The target is a bacterial DUF1564 family protein.

Target sequence: MPSQKRETSYDYVCFSELLYEYDKPKETEKKIKRRLKYYELGDYDQDRVDTIRKLKNDLSEEIQKNSGSKYYLGSKEIYAALNDFDFDLLLKDFQLKYQRISKDDMSSILLIAIYTYYLR

Starting binder sequence: QLDRVRELYRALVRFIRRTPARGENILRYLGAEMADYLLEFLQIGEKSSDPAVRQAVAQYFQALKREVRAHQ

Co-folded model of the target and the binder:
Amino acid sequence: MPSQKRETSYDYVCFSELLYEYDKPKETEKKIKRRLKYYELGDYDQDRVDTIRKLKNDLSEEIQKNSGSKYYLGSKEIYAALNDFDFDLLLKDFQLKYQRISKDDMSSILLIAIYTYYLR
Amino acid sequence: QLDRVRELYRALVRFIRRTPARGENILRYLGAEMADYLLEFLQIGEKSSDPAVRQAVAQYFQALKREVRAHQ
């Protein structure tokens, strides 16, 4: 059985599926719709999903710059997650750019995005 | 919380070791379910009030990075 968070959100559900969309947009849409219905989060909103897709692409582009990113702090040893990127600055800047996404959701999205796109 | 951290780490490593190498970062192919495990693992390390738990997550994360690199 899949592990499920007790608290999940519309925006995180969209992000977590879009993160693995690749060349399967119709399959990803179906998965989002299924999870939105399962968690009773509301109807599929194309504009909202497109915003999260834009966020995902922005994060992928920025984080894959690695040392070229203005958020890159350098490699550090033996710290909790995110020690190579300035998480607080990323959170501040991306909350300003995507104001409709809650702080908690943006924090979760950034956390998983850094580890997905940085751990190459 | 230490037992949960170990459980999540071992689940992630098991997934990595069972998945054929593709010459790319395996974390890009996790899927939403395994991404939820990774998120929980990372959130324990960021949010726990126990410094020993936060340090354990950091140490397991370094081991996870080695697994990811060795997989590629």

Every structure and outcome below reflects a computed prediction of the interface, and none was measured in a laboratory.

## Round 1: D36R

The swap D36R, in the binder's second helix, was inferior by the score to the starting design. The aspartate had hydrogen-bonded to target Y12, whereas the arginine variant could not be placed reliably on the target. This suggested that the site suited a short, acidic side chain.

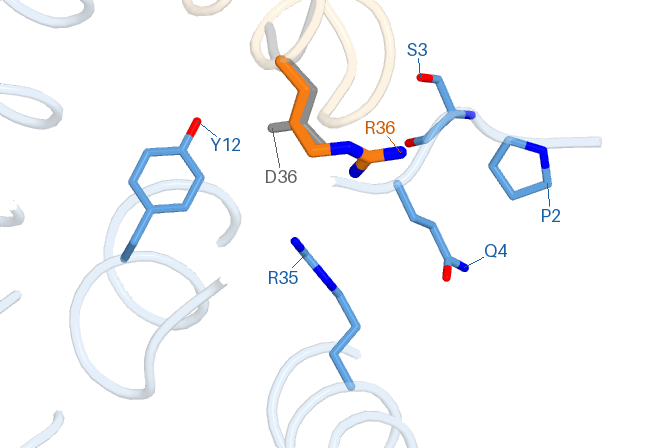
D36R is shown with the variant laid onto the earlier pose, the old side chain in gray, the new one in orange, and target P2, S3, Q4, Y12 and R35 in blue. Here and below, any dashes link polar atoms that lie close in one sampled model; only those that persist from model to model count as bonds in the text.

## Round 2: Y29D and A32P

Together, Y29D and A32P also scored as inferior to the start. Binder loop residue Y29 had rested against target Y22, and A32 in helix 2 against target S16, but the variant had no dependable pose. Either the lost aromatic ring or proline's constraint on the helix could have been responsible.

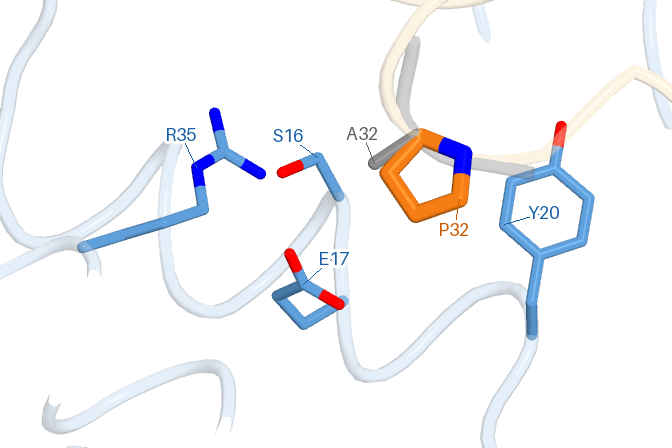
A32P is shown beside target S16, E17, Y20 and R35.

## Round 3: L38Q

L38Q in helix 2 was inferior by the score, so the start remained the best design so far. Leucine had packed against target I112, and with glutamine the binder's placement became uncertain. A polar amide was probably a poor partner for that hydrophobic surface.

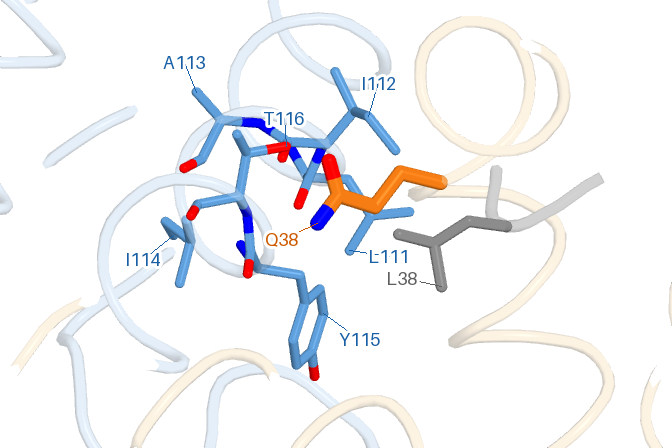
L38Q is laid onto the earlier pose, alongside target residues L111 through T116.

## Round 4: E46R

With E46R in helix 2, the design was far superior by the score and became the best design so far. Glutamate had only leaned on target L111. Arginine kept that contact, reached target F87 and formed a salt bridge with target D88, so a long, positive side chain appeared to suit this partly oily, partly acidic patch.

The binder also shifted. Its R28 traded a backbone hydrogen bond to target Y22 for packing on that residue and a salt bridge with target D23, while its D36 paired with target R6. Binder Y29 and L30 lost their contacts with target Y22 and Y20.

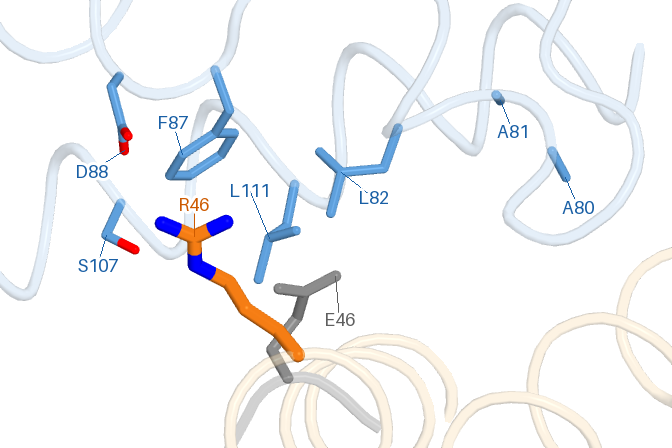
E46R is shown among target L82, F87, D88, S107 and L111.

## Round 5: Y37R

Adding Y37R in helix 2 gave a variant inferior by the score to the E46R design. Neither side chain touched the target consistently, so local contacts did not explain the result. The pose moved, however: binder R28 lost its salt bridge with target D23 and binder A58 left target Y79, although binder L30 regained target Y20.

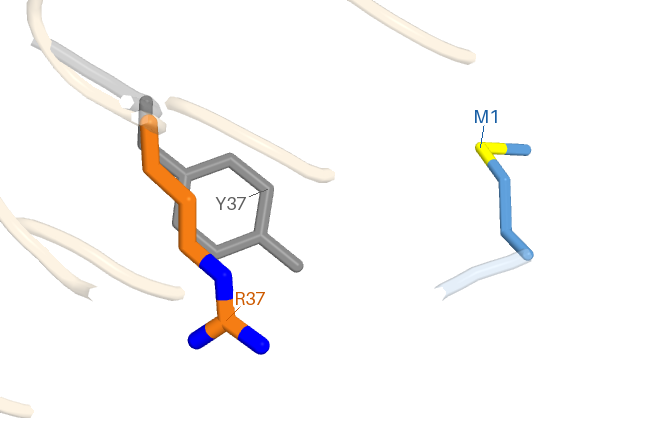
Y37R is shown with target M1.

## Round 6: R28E and D36K

The double charge reversal R28E and D36K proved far inferior by the score. In the binder's loop, R28 had engaged target Y22 and D23, but glutamate only grazed Y22. Lysine at position 36 kept neither the salt bridge to target R6 nor the hydrogen bond to target Y12. Each swap broke a charge pair, and their effects could not be separated.

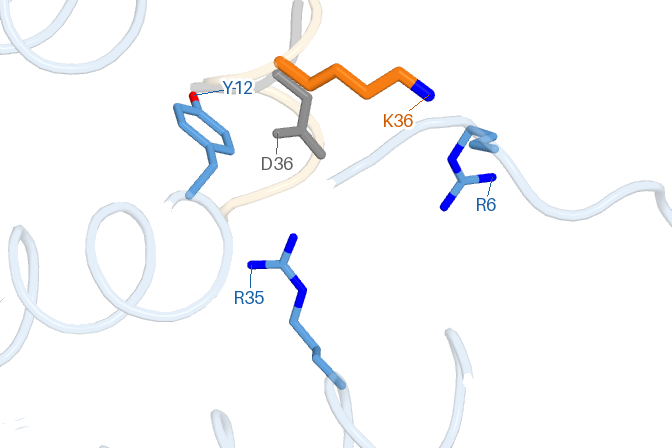
D36K is shown near target R6, Y12 and R35.

## Round 7: A32P

On its own, A32P was far inferior by the score to the best design so far. Alanine had touched target S16, and proline added target E17 and Y20. Yet the binder moved, losing the salt bridges from its R28 to target D23 and its D36 to target R6. Proline's rigid ring may have repositioned helix 2 at a cost that the extra packing could not repay.

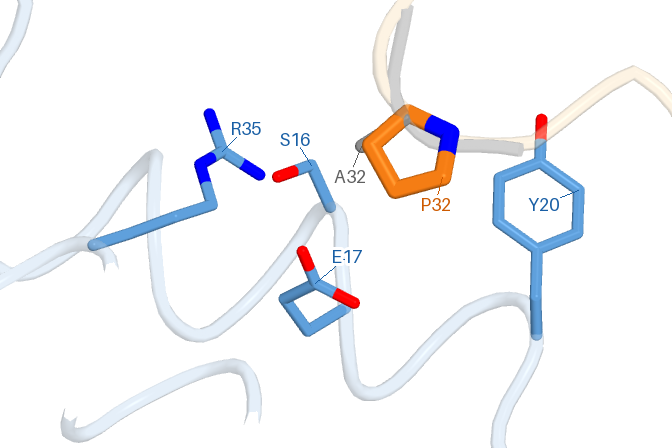
A32P appears with target S16, E17, Y20 and R35.

## Round 8: L39I

The score rated L39I, in helix 2, far inferior. Both isomers contacted target Y12, S108, L111 and I112, but the pose changed. Binder R28 lost its salt bridge to target D23, binder L42 left target L111, and binder A58 left target Y79. Isoleucine branches closer to the backbone, which may have altered how the helix sat.

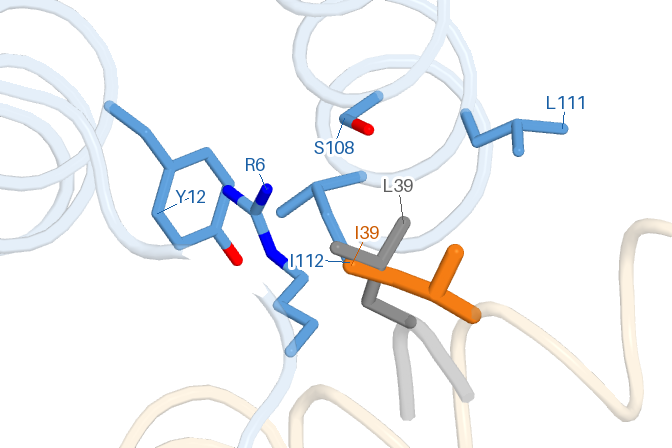
L39I is shown among target R6, Y12, S108, L111 and I112.

## Round 9: A35W and L38S

Combining A35W and L38S in helix 2 produced a far inferior design by the score. Binder A35 had lightly brushed target Y12, Y20 and I112, and binder L38 had lain against I112. No reliable arrangement emerged for the variant. Tryptophan may have crowded a tight space, serine may have removed needed hydrophobic packing, or both.

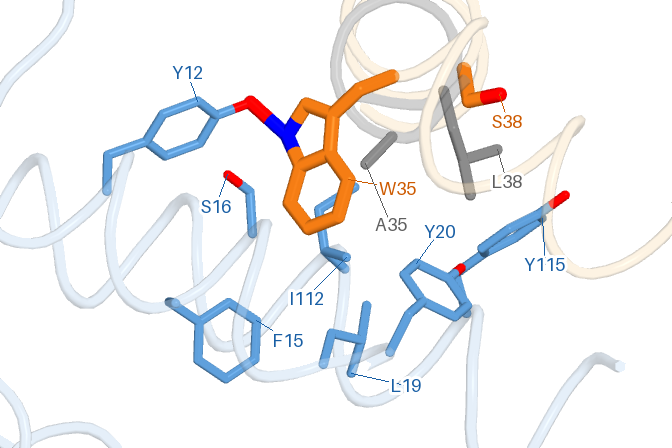
A35W and L38S are shown with target Y12, S16, Y20, I112 and Y115.

## Round 10: Q43F

Q43F, further along helix 2, was far inferior by the score. Glutamine had rested on target L111, and the phenylalanine variant could not be positioned with confidence. A hydrophobic neighbor does not guarantee room for a rigid ring, and poor fit was one possible cause.

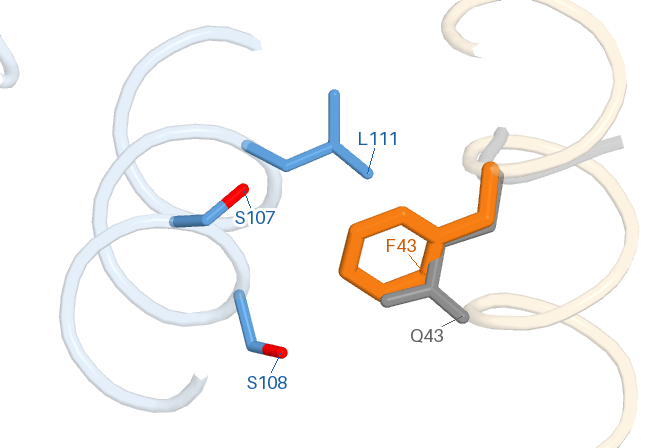
Q43F is shown beside target S107, S108 and L111.

## Round 11: R46I

The swap R46I left the design far inferior by the score. Arginine had packed against target F87 and L111 while pairing with target D88, but isoleucine yielded no trustworthy pose. Hydrophobic character alone seemed unable to replace arginine's reach and positive charge.

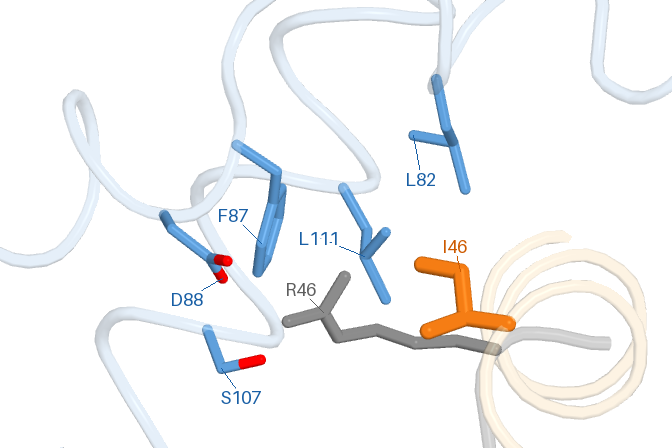
R46I is shown among target L82, F87, D88, S107 and L111.

## Round 12: D36R and Q72L

D36R paired with Q72L scored as far inferior. Arginine lost the aspartate's links to target R6 and Y12, while the binder's last residue had no stable contact before or after. In the shifted pose, binder R28 left target Y22 and D23 for target E17, coming close to the like charge of target K31. Round 1 made D36R the likelier cause, though Q72L was never tested alone.

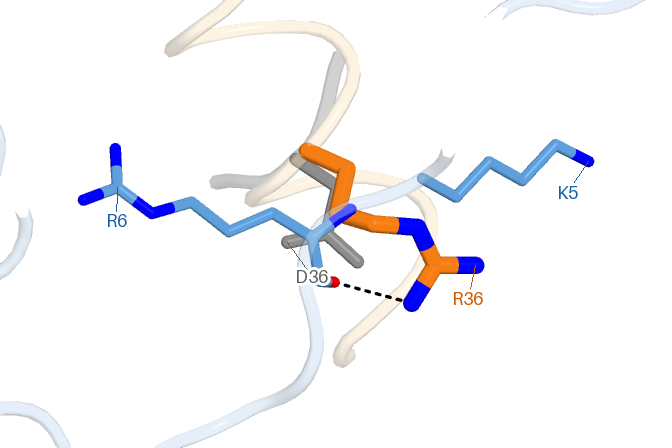
D36R is shown near target K5 and R6, with the old binder laid onto the new pose.

## Round 13: L27I and D36Q

L27I with D36Q was far inferior by the score, leaving the E46R design as the best design so far. Binder loop residue L27 had touched target L119 and R120, and binder D36 had held target R6 and Y12. The variant's placement was uncertain. Losing the negative charge plausibly mattered, but so might reshaping the loop's side chain.

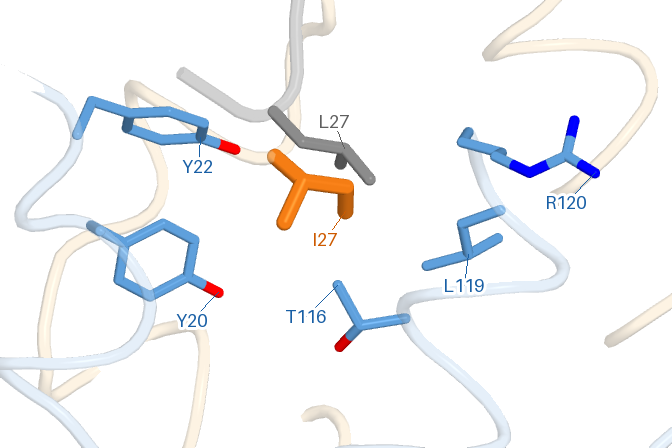
L27I is laid onto the earlier pose, near target Y20, Y22, T116, L119 and R120.

## Round 14: D3E and M34F

The pair D3E and M34F was far superior by the score, and both swaps joined E46R in the best design so far. Position 3, in helix 1, made no lasting target contact with either residue. In helix 2, methionine had only skimmed target L119, whereas phenylalanine packed against it.

Binder L27 gave up target L119, but binder L30 gained target Y20 and binder D36 formed a salt bridge with target R35. A broad ring covering a leucine was the more plausible source of the gain, although no variant isolated it.

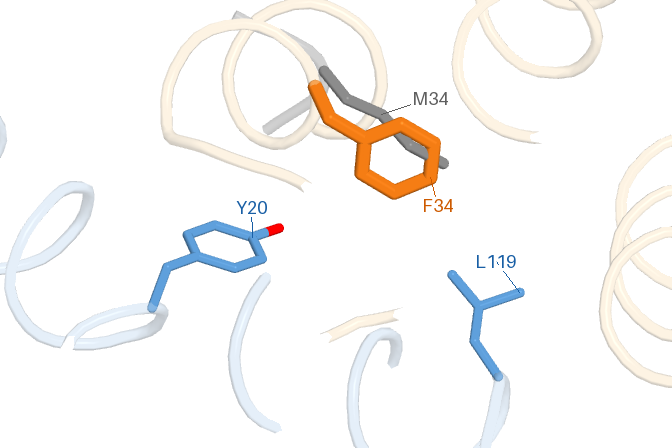
M34F is shown with target Y20 and L119.

## Round 15: L42E and L64V

Against the new best design, L42E with L64V was far inferior by the score. In helix 2, glutamate kept leucine's contacts with target L111 and Y115 and added a hydrogen bond to Y115. In helix 3, the shorter valine scarcely reached target L119, on which leucine had rested. Binder R46 also left target L111, and binder K65 left L119. Burying a charge and thinning the hydrophobic packing could each have been costly.

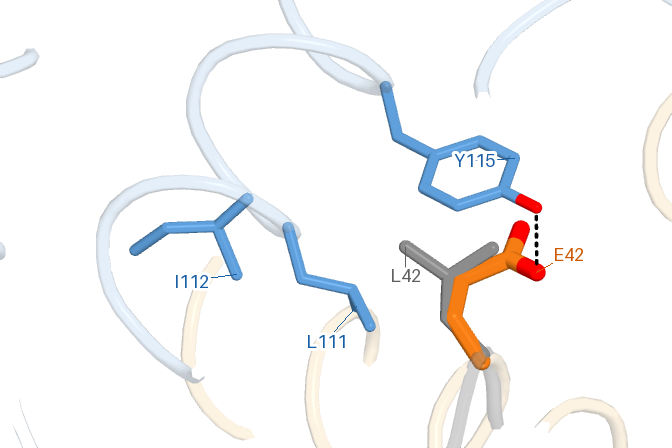
L42E is shown beside target L111, I112 and Y115.

## Round 16: L38I

By the score, L38I was inferior. The side chain switched from target I112 to target Y115 as the pose shifted. Binder F34 likewise moved from target L119 to Y115, and binder D36 lost its salt bridge with target R35. Taken with the glutamine result, this suggested that position 38 depended on leucine's shape as well as its hydrophobicity.

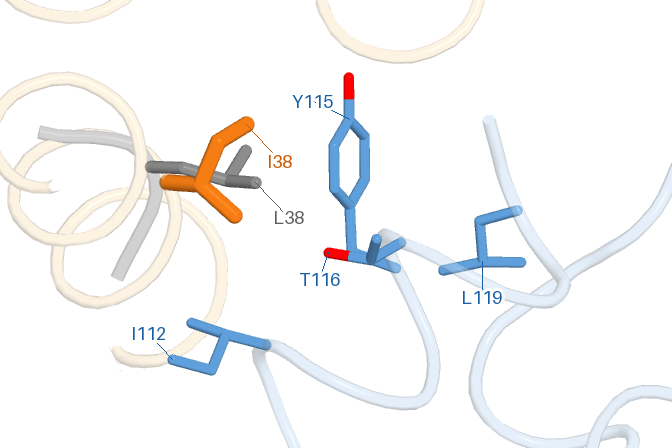
L38I is shown among target I112, Y115, T116 and L119.

## Round 17: D36Q and V68Y

D36Q combined with V68Y came out far inferior by the score. Glutamine made only glancing contact with target Y12, losing the aspartate's hydrogen bond to it and the salt bridge to target R35. In helix 3, tyrosine kept valine's contact with target L119 and added target R120, whose backbone gained a hydrogen bond from binder R69. The losses at position 36 may have outweighed these gains, but neither swap was tested alone.

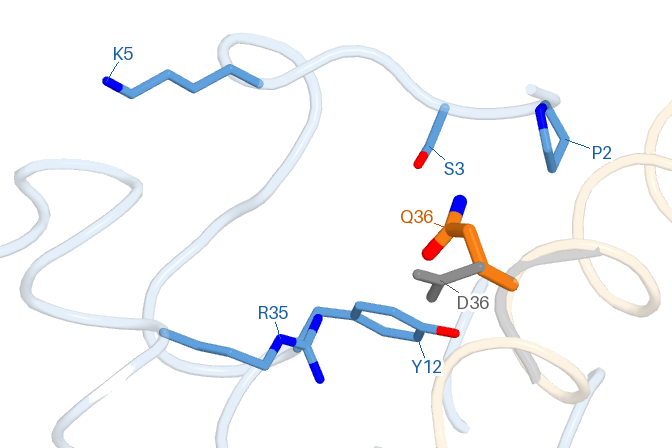
D36Q is shown near target P2, S3, K5, Y12 and R35.

## The final design

The overall best design carried D3E, M34F and E46R. It was far superior to the start by the score, and its interface was predicted with confidence.

Final binder sequence: QLERVRELYRALVRFIRRTPARGENILRYLGAEFADYLLEFLQIGRKSSDPAVRQAVAQYFQALKREVRAHQ

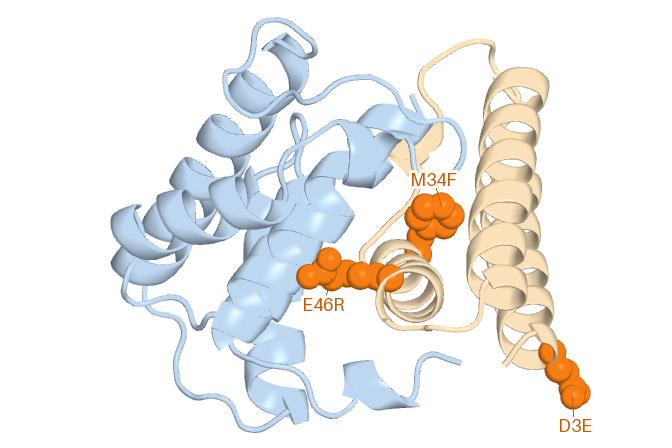
The whole final complex is shown with the target in pale blue, the binder in pale orange and the side chains changed by D3E, M34F and E46R as orange spheres.

## What this target wants from a binder

The predictions favored a hydrophobic face on helix 2, with leucines at binder positions 38, 39 and 42 covering target Y12, L111, I112 and Y115. Small alanines at 32 and 35 fitted against target S16, E17 and Y20. Binder F34 joined F61, L64, K65 and V68 of helix 3 around target L119, while binder R54, V57 and A58 met target Y79.

Around this core, they favored complementary charges: arginine at binder position 28 for target D23, and aspartate at 36 for target Y12 and a nearby arginine. Arginine at 46 was the only single swap to improve the design. It first paired with target D88, although only its packing against target L111 stood out in the final model.

The predictions disfavored proline at binder position 32, isoleucine at 38, 39 or 46, glutamine at 38, arginine at 37 and phenylalanine at 43. Every variant that replaced binder D36 or made one of the three core leucines polar also fared worse, though most carried a second swap. Added local contacts offered no predicted advantage when the same variant broke the existing salt bridges.